Designing a minibinder against the HNS binding protein of Autographiviridae

The target is the HNS binding protein from Autographiviridae, possibly a single domain of it: MNDLIKVCTAIHQDPKAFQSDYARKHAYHIAEAASRGLITCITMGLNRGKWFVTQAGLELVKTQQQ

The starting binder is: SLKDRVVKLLKKYSGKDPEDPGELAAAALFQFADSEDLKNKIKNAVGTLMTVIGQPDDKALKIVIRTMRDIMKEAKAKKAKKFAKDLEELLN

Modelled complex:
Amino acid sequence: MNDLIKVCTAIHQDPKAFQSDYARKHAYHIAEAASRGLITCITMGLNRGKWFVTQAGLELVKTQQQ
Amino acid sequence: SLKDRVVKLLKKYSGKDPEDPGELAAAALFQFADSEDLKNKIKNAVGTLMTVIGQPDDKALKIVIRTMRDIMKEAKAKKAKKFAKDLEELLN
């Protein structure tokens, strides 16, 4: 849970490319967050895209901050 | 390896052999997208595969395989149900 919040917070502050250093380092929790609908992606051409936080992911971040 | 097995399975269902795993996964999965919700889930699964395919261990890849399995279980086509079963077999 805390690692999912960290990932959602980081992506909210700065959307991360699929194959960025951040995404590579946190691949497991990004995969989990995506599978839960906490983050989503926008495809730009041939698999170019970034992770963004969904409304559900924002709610999780807000809830755990208080 | 699990990566090679996933790629082979995606080739089987896409009928294509692009070099990019994301493009391969998109071809294999989007043919079964029968709703906007499923399209969105497939888009996320493709992005996740691209994020995890280069990892040295299989932990994150297994999450993606389970996600693809669940997406194909939601699809209405009989071929998608078989695809889900084949994906589940990779997890054994």

Every structure and binding outcome here is computed, and none is measured.

Does binding survive G22E/M50P/K59R intact? No, it is predicted to weaken, so the starting design remains the current lead. Binder E22 reaches target L46 and N47, and binder R59 keeps the lysine's contact with target Y28. However, binder position 50 trades target F18 for Q19, and binder T51 loses its hydrogen bond to the target F18 backbone. Proline may distort helix 3, which carries both positions.

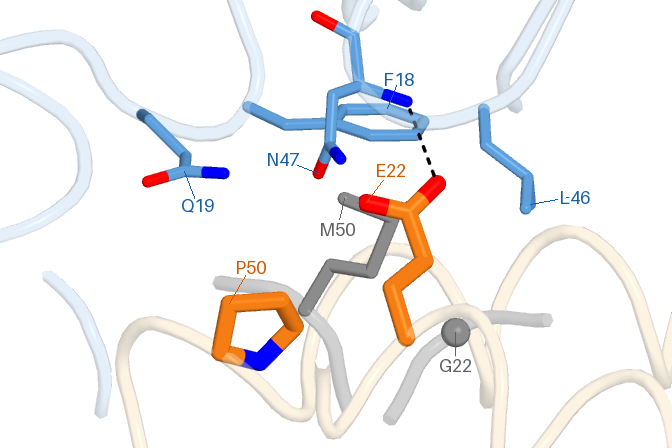
G22E/M50P is shown with old side chains in gray, new ones in orange, and target F18, Q19, L46 and N47 in blue. Only one of the repeated predictions is pictured each time, with dashes for its possible hydrogen bonds; only those that persist from model to model count as bonds in the text.

With T51I/V52M/Q55Y, does the binder become less sticky toward the target? Yes, far less in the prediction, which yields no reliable bound arrangement. In the current lead, binder T51 hydrogen-bonds to target W51 and the F18 backbone, and binder loop residue Q55 to the target R24 backbone. Isoleucine lacks threonine's hydroxyl, which may matter, though the bulkier residues at 52 and 55 could also interfere.

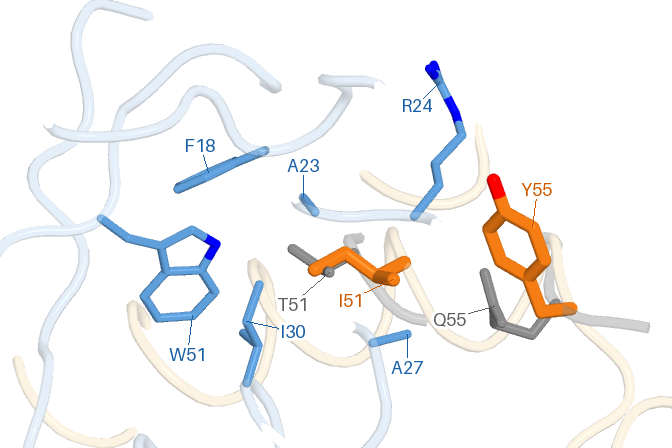
T51I/Q55Y is shown with target F18, R24, A27 and W51.

How does T51I/K59M alter the interaction? The modelled interaction is greatly diminished, again without a trustworthy placement. T51I recurs from the previous trial, which casts suspicion on it, but replacing binder K59, which lies against target Y28, may contribute.

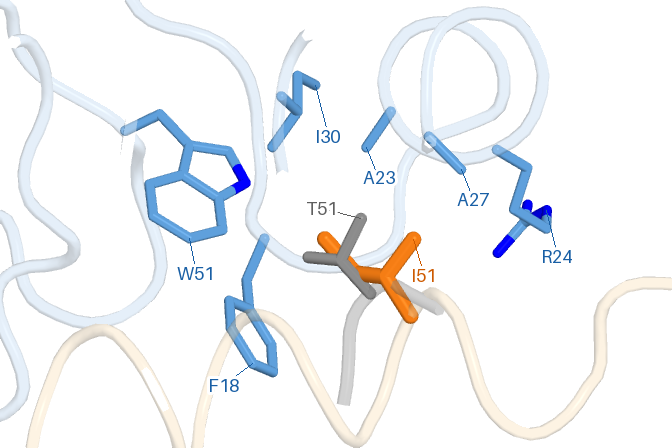
T51I is shown with target F18, A23, A27 and W51.

If D20A/G47P/M50K/V64I were the only difference from the current lead, would binding remain the same? No, it is expected to fall sharply. Binder P47 gains contact with target F18, C41 and W51, but binder K50 leaves target F18, and binder T51 loses its hydrogen bond to target W51 and its packing against A23 and A27. Proline may again disturb helix 3.

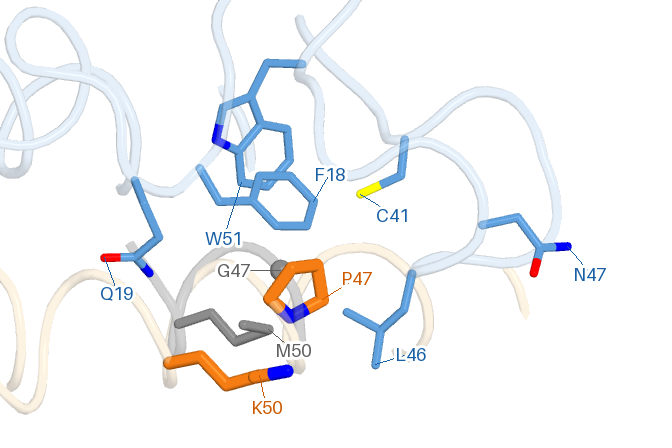
G47P/M50K is shown with target F18, C41 and W51.

Does binding come through I63A/V64S intact? No, predicted binding weakens. Binder I63, on helix 4, rests against target Y28, A31 and E32, a surface that alanine hardly reaches. Binder T51 and Q55 also lose their hydrogen bonds to the target backbone. Lost nonpolar packing is a plausible cause, although serine at binder position 64 could act indirectly.

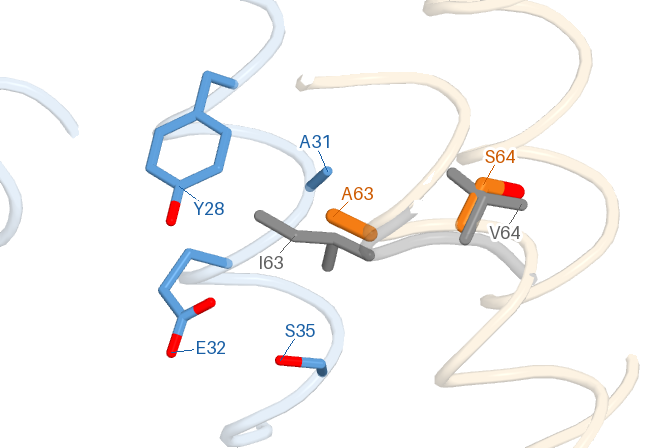
I63A/V64S is shown with target Y28, A31 and E32.

Does G22Q/G47F/M50L make the binder less sticky? No, it is predicted to become stickier, and this variant becomes the current lead. Where glycine only grazes the target, binder F47 lies against target F18, C41, T43 and W51. Binder L50 keeps the contact with target F18, and binder K43 gains a hydrogen bond to target T40. Added nonpolar packing may help, but no substitution is isolated.

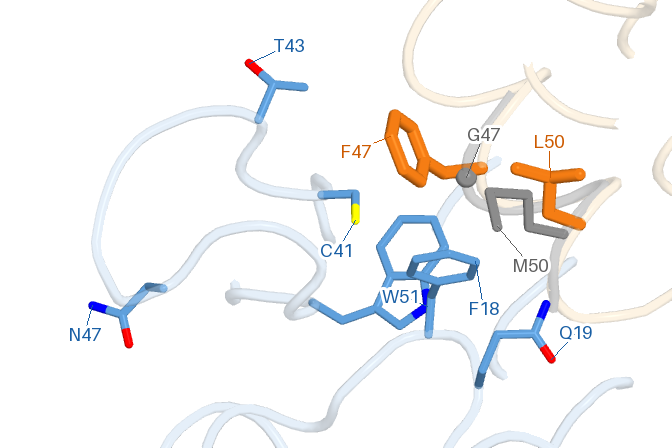
G47F/M50L is shown with target F18, C41, T43 and W51.

What does K43N/I63F/V64I/T67S do to the interaction? The computed interaction is greatly diminished, with no dependable complex. Asparagine at binder position 43 may be too short to reach target T40, and a rigid ring at binder position 63 may fit poorly against target Y28 and A31.

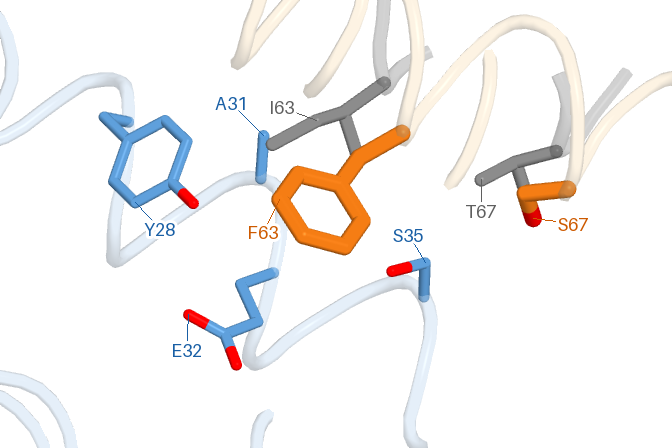
I63F/T67S is shown with target Y28, A31, E32 and S35.

Would binding remain the same with only N44E/F47G/T48V/L50M changed? No, it is predicted to decrease greatly. Binder E44 keeps asparagine's hydrogen bonds to target T40 and the C41 backbone. However, the binder loses its ring at 47, its K43 hydrogen bond to target T40, and its T51 hydrogen bond to the target F18 backbone. These losses or the new negative charge could be responsible.

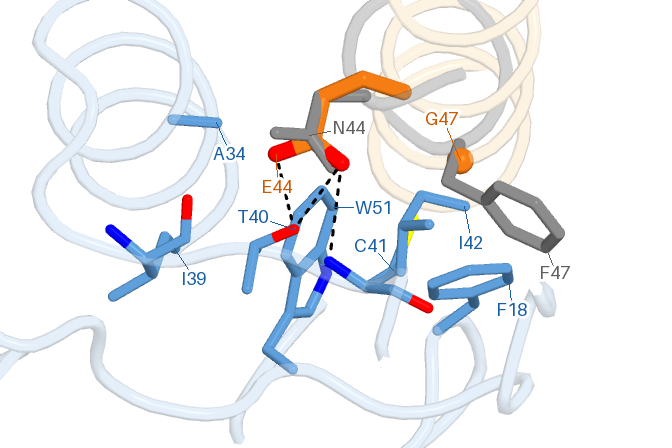
N44E/F47G is shown with target F18, T40, C41 and W51.

Does binding survive K43Q/F47G? Yes, and it is predicted to improve, so both substitutions enter the current lead. Binder position 43 leaves target T40 and T43 to pack against I42 and hydrogen-bond to N47, a suitable partner for glutamine's amide. Binder N40 also meets target I42, and binder T51 regains target A27. The ring at binder position 47 thus appears dispensable, at least alongside Q43.

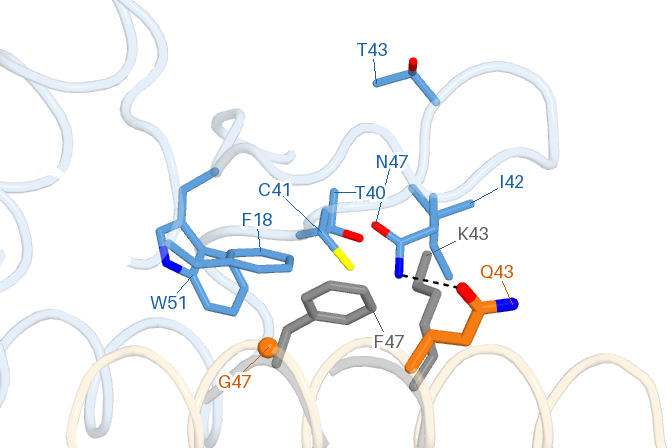
K43Q/F47G is shown with target F18, I42, N47 and W51.

Is the binder less sticky with N44L/I63S? Yes, it is modelled as far less sticky and cannot be placed with confidence. Leucine cannot reproduce binder N44's side-chain hydrogen bonds to target T40 and C41, while small, polar serine probably forfeits binder I63's packing. Either could matter.

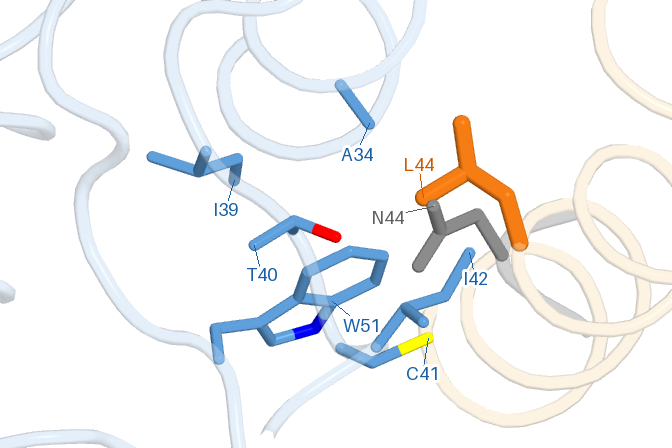
N44L is shown with target T40, C41 and W51.

How does N44S/T48A/K59I/I63N affect the interaction? The predicted interaction is greatly diminished, leaving no credible complex to inspect. In the current lead, binder T48 contacts target A31 and W51, while binder K59 and I63 lie against target Y28. The substitutions may erode packing from helices 3 and 4 at once.

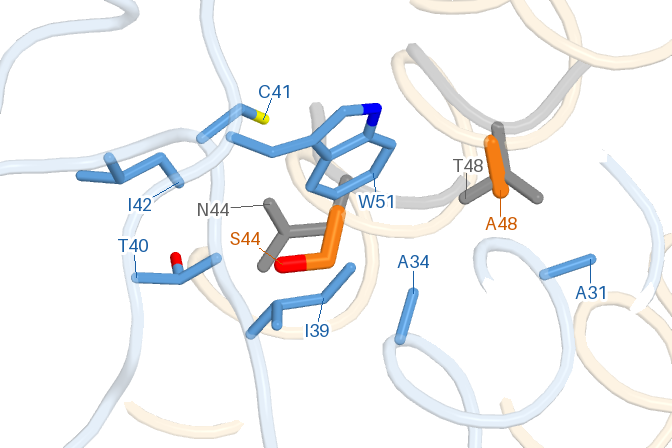
N44S/T48A is shown with target A31, T40, C41 and W51.

If V6I/Q22G/L38I/N44V were the only change, would binding stay the same? No, it is expected to increase, and all four substitutions pass into the current lead. Binder position 44 gives up its hydrogen bonds to target T40 and C41 and instead packs against W51, whose aromatic ring plausibly suits a compact nonpolar neighbor. The other substituted residues make no lasting target contact, but could help through the binder's fold.

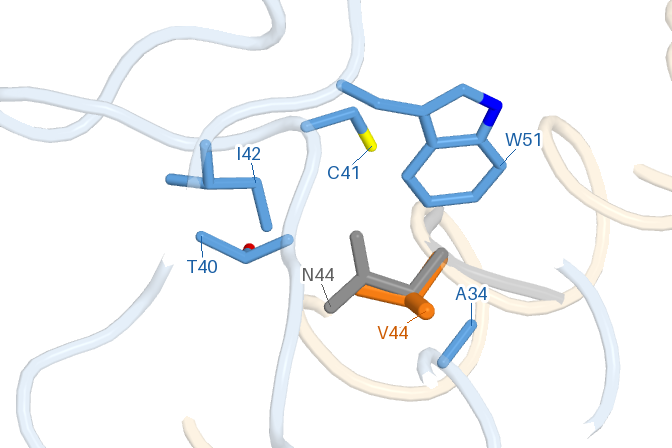
N44V is shown with target T40, C41, I42 and W51.

Does binding survive Q43I/L50E/Q55R/A60W intact? No, predicted binding weakens greatly, and no reliable arrangement emerges. Isoleucine cannot keep binder Q43's hydrogen bond to target N47. Glutamate would put a charge beside nonpolar target F18, arginine might repel target R24, and tryptophan might crowd target Y28. The trial cannot separate these possibilities.

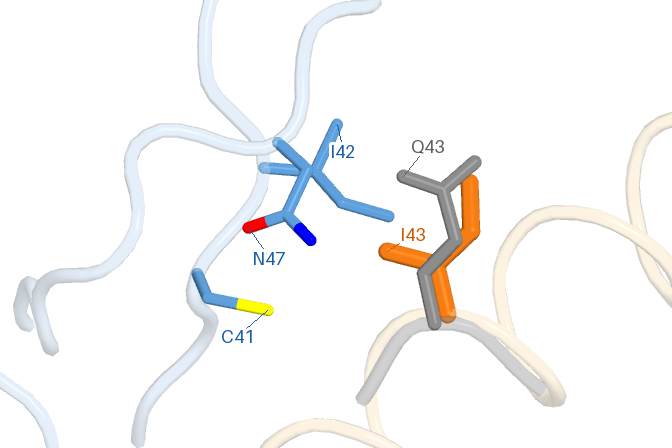
Q43I is shown with target C41, I42 and N47.

With G47M/T51V/Q55L/K59E, does the binder become less sticky? Yes, it is computed to be far less sticky, even though binder M47 adds packing. Binder V51 resembles threonine in shape and still contacts target A23 and A27, but has no hydroxyl for target W51 or the F18 backbone. Hydrogen bonds from binder positions 55 and 43 vanish too, suggesting that extra nonpolar contact cannot replace these polar links.

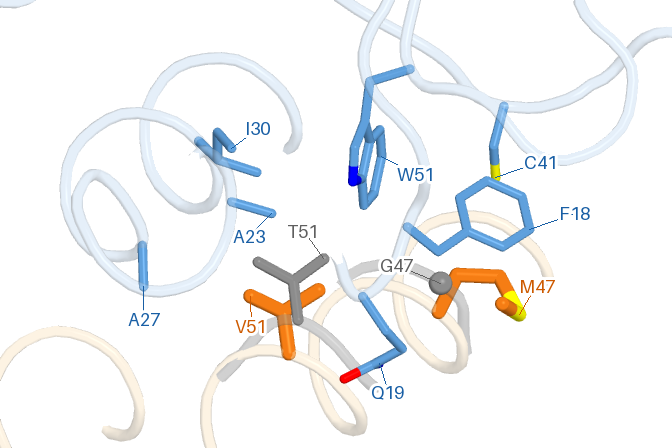
T51V/G47M is shown with target F18, A23, A27 and W51.

How does G47E/V52I/I63A change the interaction? The modelled interaction is greatly diminished, with no convincing placement. I63A presumably sacrifices packing against target Y28 and A31, as before. The larger loss here may reflect a new charge near target F18 and W51, or crowding at target A27.

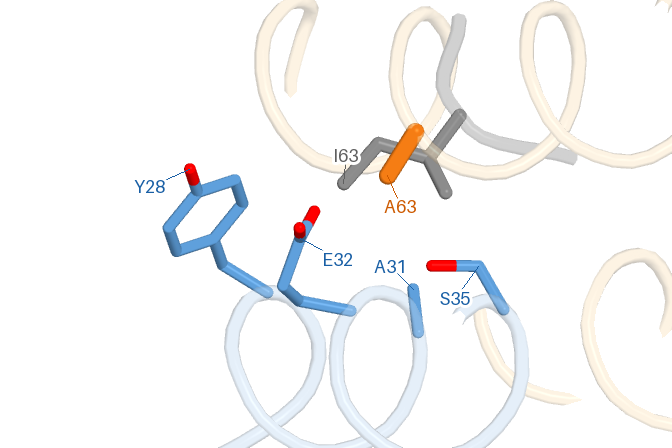
I63A is shown with target Y28, A31 and E32.

If A26E/L50M/K76G were the only difference, would binding remain the same? Yes, it is predicted to stay about the same, and the current lead is kept. Like leucine, methionine at binder position 50 rests against target F18 while its backbone hydrogen-bonds to target Q19. Binder positions 26 and 76 make no persistent target contact before or after.

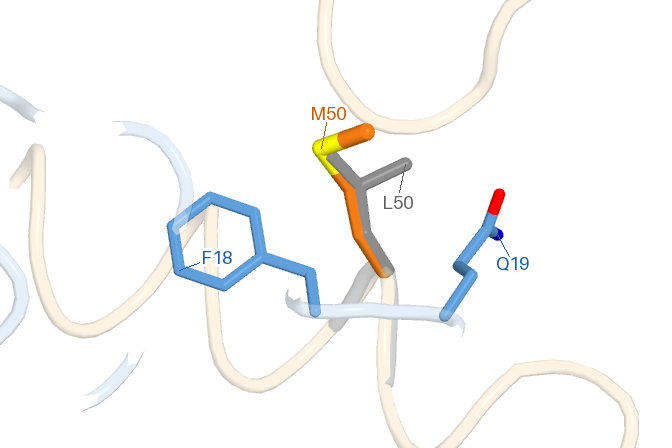
L50M is shown with target F18 and Q19.

The best design overall carries V6I/L38I/K43Q/N44V/M50L and is predicted to bind far better than the start, with a confidently modelled interface: SLKDRIVKLLKKYSGKDPEDPGELAAAALFQFADSEDIKNKIQVAVGTLLTVIGQPDDKALKIVIRTMRDIMKEAKAKKAKKFAKDLEELLN

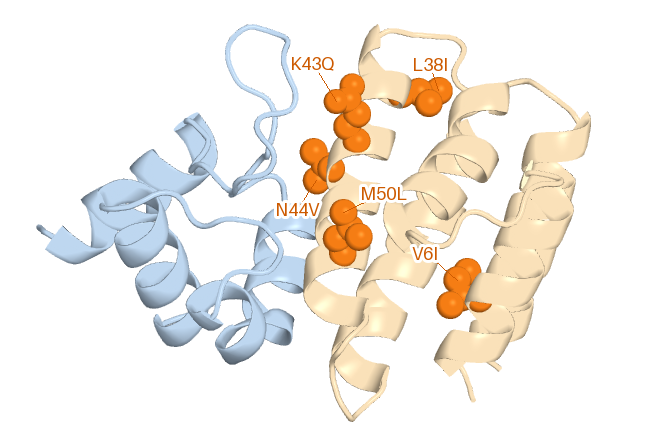
The final complex is shown with the target in pale blue, the binder in pale orange, and side chains that differ from the start as orange spheres.

The predictions favor a binder that combines compact nonpolar packing with well-placed hydrogen bonds, though each preference is inferred from grouped substitutions. On binder helix 3, they favor threonine at 51, bonding to target W51 and the F18 backbone, and glutamine at 43, reaching target I42 and N47. Binder V44 and T48 supply small side chains against target W51, and leucine or methionine at binder position 50 covers target F18. Glycine suffices at binder position 47. Beyond that helix, they favor binder Q55 for the target R24 backbone, and binder K59, A60 and especially I63 around target Y28.

The predictions argue against proline within binder helix 3, charged side chains at binder positions 47 and 50, removing the hydroxyl of binder T51, and replacing binder I63 with a small, polar or aromatic residue.